Tuning a nanobody against a Methylocystaceae DNA-binding protein

The target is a DNA-binding protein from a Methylocystaceae bacterium, possibly just one domain of it. Its site combines helices and loops, with exposed leucines among polar and charged side chains.

Target sequence: MYESKNKYASQKEKLFTLSERLEHGMLKPQEVWSLAGKAKTTFYEDVKAGKVVLRKIGLRSSGVYGPDAKRYIESCLSFVGD

Starting nanobody: QVQLQESGGGLVQAGGSLRLSCAASGSTSSIIATGWYRQAPGKEREFVAAINFLGSTRYADSVKGRFTISRDNAKNTVYLQMNSLKPEDTAVYYCAVREFGSPPLAYWGQGTQVTVSS

All structures and binding effects here are computational predictions, with no experimental measurements behind them. Numbering runs sequentially along each chain, without an antibody scheme. Edited residues belong to the nanobody, and the residues they touch belong to the target. Each round modifies the parent, meaning the best design so far.

Round 1 makes N52F and F53Y in CDR2 and F100Y in CDR3. Asn52 touches Leu77, Phe53 meets Leu22 and Leu35, and Phe100 lies against Leu15, Leu18, Ser34 and Leu35. The set is predicted to impair binding. No reliable pose emerges, so contacts cannot explain why.

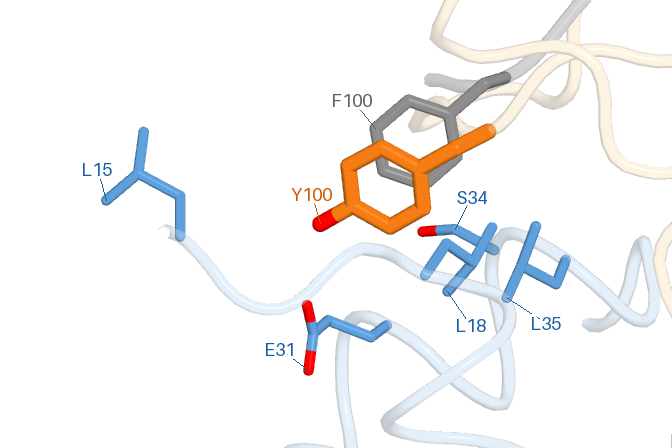
F100Y near target Leu15, Leu18 and Leu35, with the old side chain gray, the new one orange and target residues blue. These views use one predicted model apiece and draw its polar contacts as dashes; the discussion ignores those that don't recur across predictions.

Round 2 combines R98L, F100Y and A106G in CDR3. Arg98 hydrogen-bonds to the Phe79 backbone and, like Ala106, touches Val80, while Phe100 covers the leucines. The result is a predicted loss, with an uncertain pose. Leucine cannot replace arginine's side-chain hydrogen bond, which may contribute.

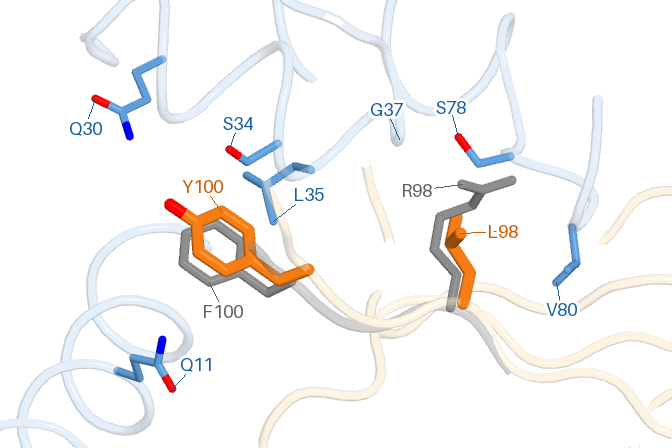
F100Y and R98L overlaid on the parent's pose, near target Ser34, Leu35 and Val80.

Round 3 pairs V97D with R98Y. Val97 grazes Val80, beside Arg98 and its bond to Phe79. This is predicted to destabilize the complex. The model cannot place the variant dependably, though a charge at a probably inward-facing position could be costly.

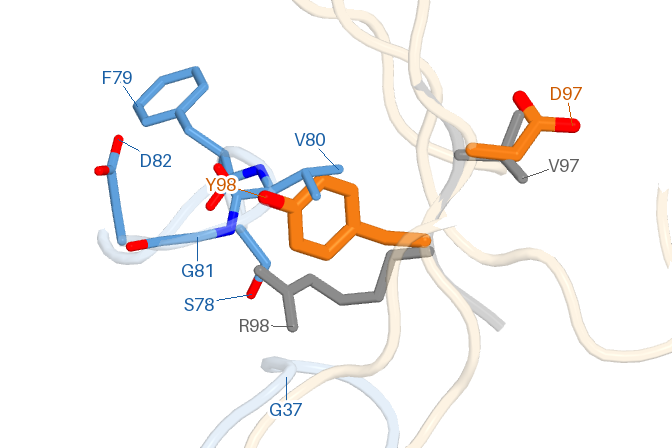
R98Y and V97D overlaid on the parent's pose, near target Phe79 and Val80.

Round 4 tries N52F and L54Y. Asn52 touches Leu77, and Leu54 rests on Leu22, Lys70 and Glu74. A large predicted gain makes this the parent. Phe52 reaches Ile73, Glu74 and Leu77, while Tyr54 keeps the leucine's partners and hydrogen-bonds to Glu74. The rings plausibly cover this partly greasy surface better. The pose also shifts: nanobody Tyr37 moves its hydrogen bond from the Val80 backbone to that of Leu77, and Arg98 finds new partners.

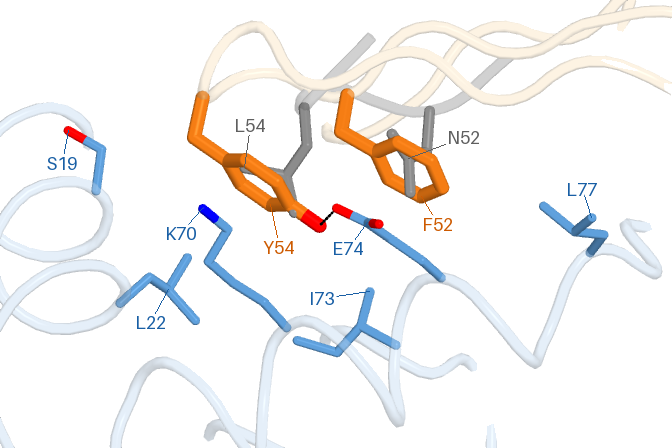
L54Y and N52F beside target Leu22, Ile73, Glu74 and Leu77.

Round 5 brings S56R, V97F and R98M. Ser56 hydrogen-bonds to Glu74, Val97 brushes Phe79, and Arg98 now bonds to the backbones of Leu35, Cys76 and Ser78. Together they are predicted to impair binding severely. The pose is unresolved, but methionine could not supply those bonds.

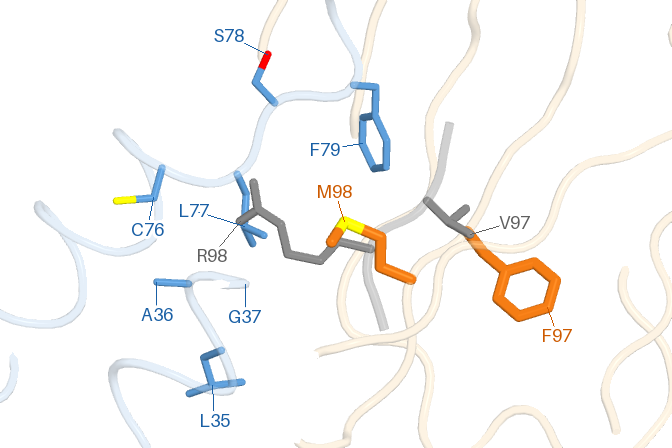
R98M and V97F near target Leu35, Cys76, Ser78 and Phe79.

Round 6 revisits F53Y and F100Y. Phe53 sits among Leu15, Leu18, Ser19, Leu22 and Leu35, and Phe100 touches Ser34 and Leu35. The pair is predicted to improve binding and is carried forward. Tyr53 hydrogen-bonds to the Leu15 and Ser19 backbones, and Tyr100 extends to Lys14, Leu15 and Leu18. Round 1 contained both edits, so their value seems to depend on Tyr54 or the shifted pose.

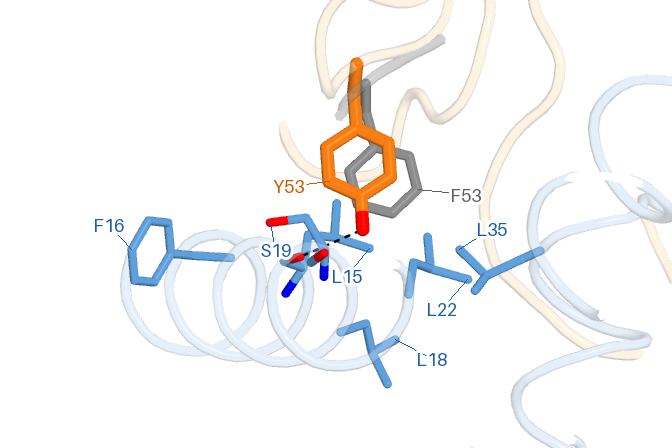
F53Y beside target Leu15, Ser19 and Leu35.

In round 7 the edits are F52Y, A96S and Y100Q. Phe52 contacts Ile73, Glu74 and Leu77, Ala96 touches Phe79, and Tyr100 spans the leucine patch. A large predicted loss follows, without a trustworthy pose. Each edit adds polarity at a hydrophobic contact, so any could be responsible.

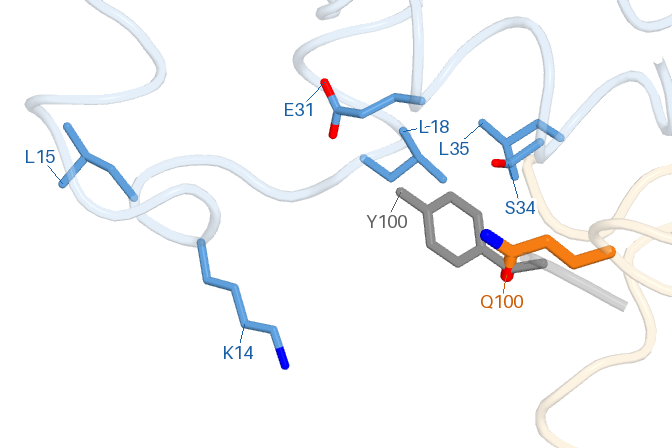
Y100Q near target Lys14, Leu15, Leu18 and Leu35.

Round 8 introduces I32V in CDR1, with P104R and L105Y in CDR3. Ile32 touches Leu15 and Leu35, Pro104 meets Gly37 and Lys38, and Leu105 has no consistent partner. These are predicted to stabilize the complex, and the variant becomes the parent. Val32 retains its partners, Arg104 only skims Gly37 and Gly81, and Tyr105 settles against Phe79. That aromatic contact is an appealing explanation, although it is not tested alone.

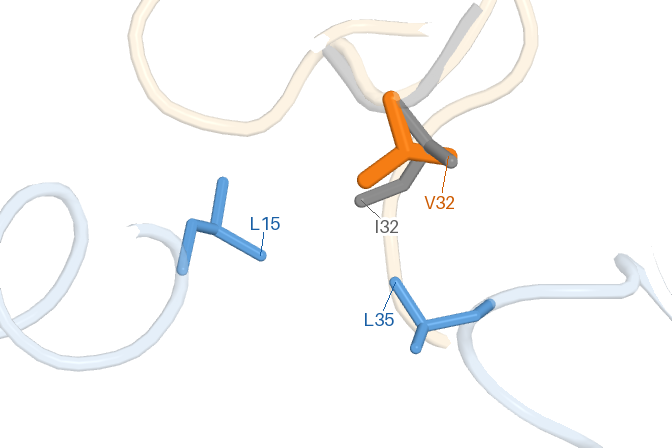
I32V beside target Leu15 and Leu35.

Round 9 takes F52Y with R104M. Phe52 lies on Ile73, Glu74 and Leu77, whereas Arg104 hardly reaches the target. The predicted loss is large, and no clear pose forms. Since round 7 also contains F52Y, a poorly accommodated hydroxyl is a reasonable suspect.

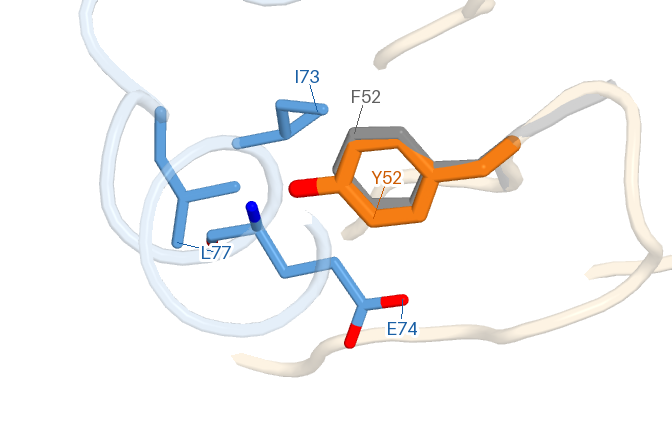
F52Y overlaid on the parent's pose, beside target Ile73, Glu74 and Leu77.

Round 10 tests G35L, S56H and R58H. Gly35 makes no lasting contact, Ser56 bonds to Glu74, and Arg58 bonds to its backbone while touching Leu77. Predicted binding is essentially unchanged, so the parent stays. Both histidines hydrogen-bond to Glu74, apparently filling the same roles, and Leu35 of the nanobody just grazes Leu77.

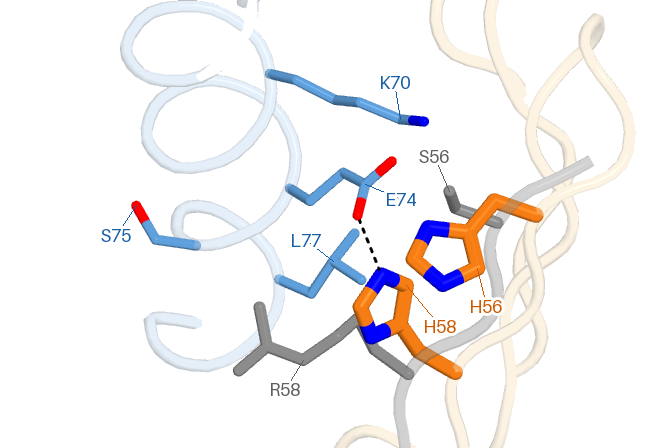
R58H and S56H near target Glu74 and Leu77.

Round 11 applies G35R, Y100F and Y105S. Gly35 has no steady partner, Tyr100 covers the leucine patch, and Tyr105 touches Phe79. This is predicted to destabilize the complex greatly. Arg35 reaches Cys76, Leu77 and Asp82, and Phe100 keeps the tyrosine's partners, but Ser105 lets go of Phe79. That lost contact or crowding by the arginine could account for it.

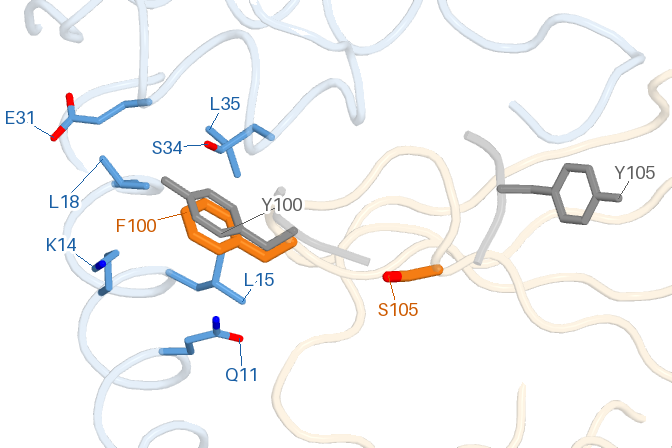
Y100F and Y105S, with target Leu15, Leu18 and Leu35.

Round 12 changes CDR3 through E99A and P103T. Glu99 brushes Ser34, and Pro103 rests on Ala39. There is no appreciable predicted change, and neither is kept. Both replacements make the same contacts as before, suggesting tolerant positions.

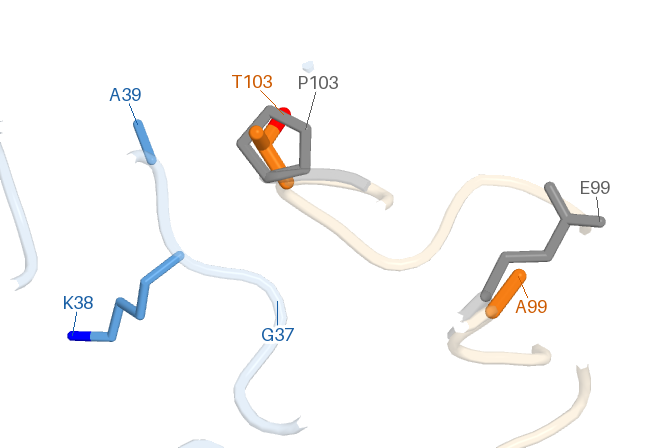
P103T and E99A near target Gly37, Lys38 and Ala39.

Round 13 uses Y53I and Y100R. Tyr53 bonds to the Leu15 and Ser19 backbones, and both tyrosines lie on Leu15 and Leu35. The edits are predicted to impair binding sharply. Neither new side chain makes more than glancing contact, and nanobody Ser30 loses its bond to Gln11. The patch probably needs broad rings to cover it.

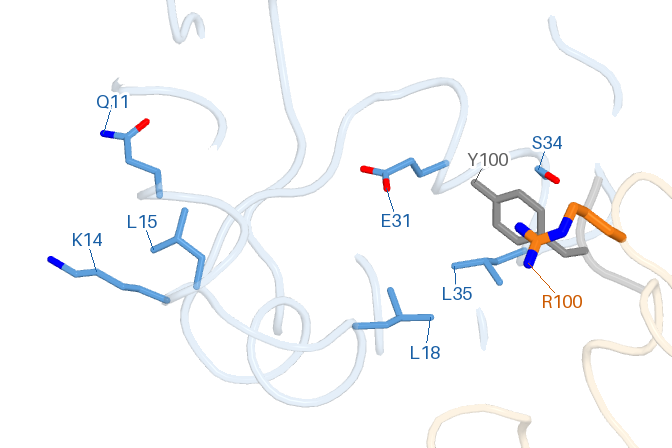
Y100R near target Leu15, Ser34 and Leu35.

Round 14 joins S30G to G101D. Ser30 hydrogen-bonds to Gln11, and Gly101 pairs backbone to backbone with Ser34. The outcome is a predicted loss. Asp101 keeps that pairing and adds a bond to Ser34, but Gly30 gives up the Gln11 bond and Val32 leaves Leu15. Loosening CDR1 may outweigh the addition.

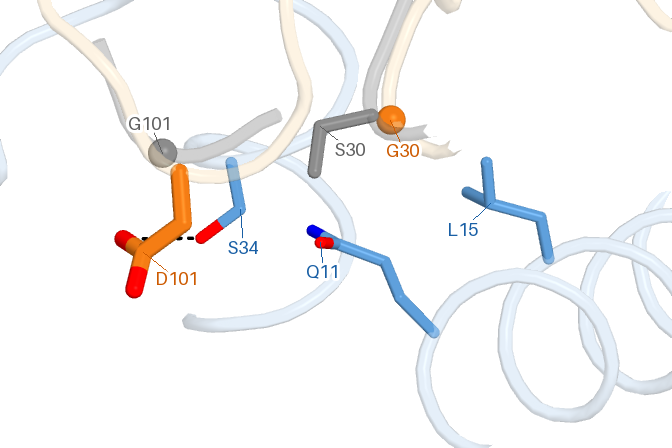
G101D and S30G beside target Gln11, Leu15 and Ser34.

Round 15 makes Y54L and S102P. Tyr54 lies on Leu22 and Lys70 and bonds to Glu74, while Ser102 skims Gly37 and Lys38. A large predicted loss results, with no dependable pose. Leucine cannot make the Glu74 bond, though proline might also distort CDR3.

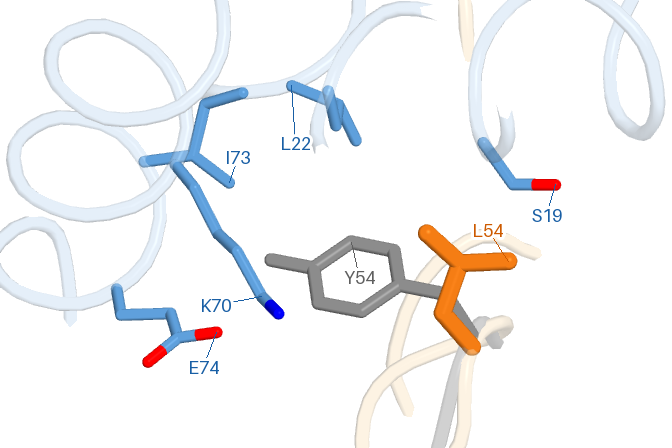
Y54L overlaid on the parent's pose, near target Leu22, Lys70 and Glu74.

Round 16 groups Y53F, Y100F and G101D. The tyrosines cover the leucine patch, with Tyr53 bonded to the helix backbone, and Gly101 pairs with Ser34. The trio is predicted to destabilize the complex markedly. Both phenylalanines still pack, but position 53 loses its hydrogen bonds and Asp101 loses the backbone pairing. Nonpolar contact alone seems insufficient here.

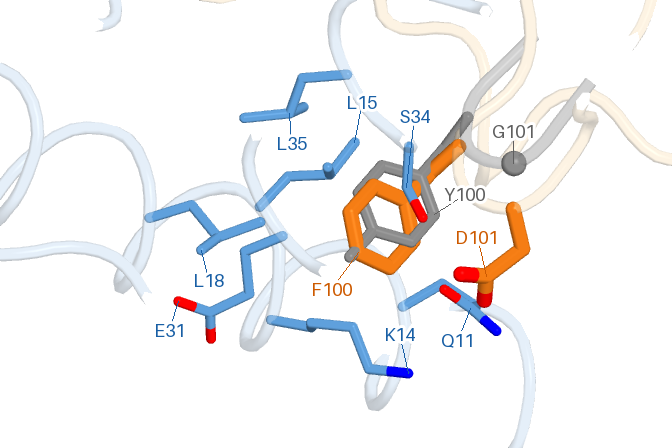
Y100F and G101D near target Lys14, Ser34 and Leu35.

Round 17 combines S30D, Y53F and R58Y. Ser30 bonds to Gln11, Tyr53 to the Leu15 and Ser19 backbones, and Arg58 to the Glu74 backbone. They are predicted to impair binding heavily. Tyr58 still bonds to Glu74, but Asp30 and Phe53 pack without hydrogen-bonding, and CDR1 slips from Tyr8 and Leu15. As in round 16, the missing hydroxyl at 53 is a plausible contributor.

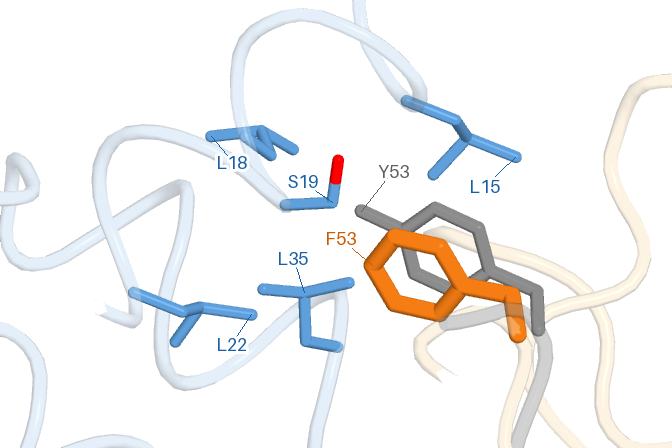
Y53F beside target Leu15, Ser19 and Leu22.

The best design overall comes from round 8 and carries I32V, N52F, F53Y, L54Y, F100Y, P104R and L105Y. Its modelled interface is confident, with a large predicted gain over the start.

Final nanobody: QVQLQESGGGLVQAGGSLRLSCAASGSTSSIVATGWYRQAPGKEREFVAAIFYYGSTRYADSVKGRFTISRDNAKNTVYLQMNSLKPEDTAVYYCAVREYGSPRYAYWGQGTQVTVSS

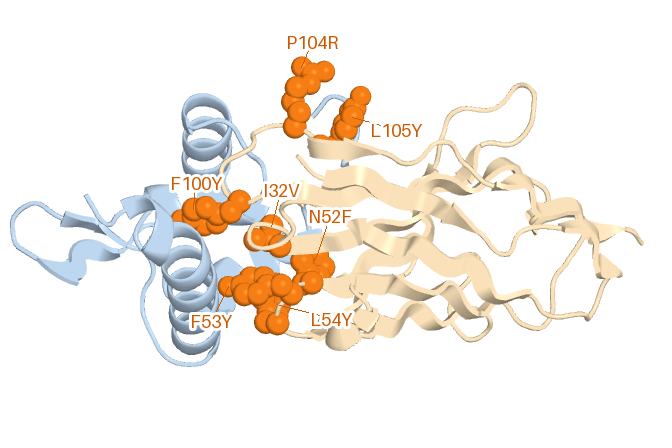
The final complex, with the target pale blue, the nanobody pale orange and side chains that differ from the start as orange spheres.

For this target, the predictions favor aromatic rings on its hydrophobic patches, with hydroxyls where polar partners are within reach. That means nanobody Tyr53 and Tyr100 over target Leu15 and Leu35, Phe52 against Ile73 and Leu77, Tyr54 between Leu22 and Glu74, and probably Tyr105 on Phe79.

They also favor keeping the nanobody's polar anchors: Ser30 for Gln11, Arg98 for the Leu35 and Cys76 backbones, Gly101 for Ser34, and hydrogen-bond donors at 56 and 58 for Glu74. Positions 99 and 103 look more forgiving. The changes to avoid are a hydroxyl at 52, removing the one at 53, replacing Arg98, and flexible polar side chains at 100. Because every round changes several residues together, each preference remains an inference.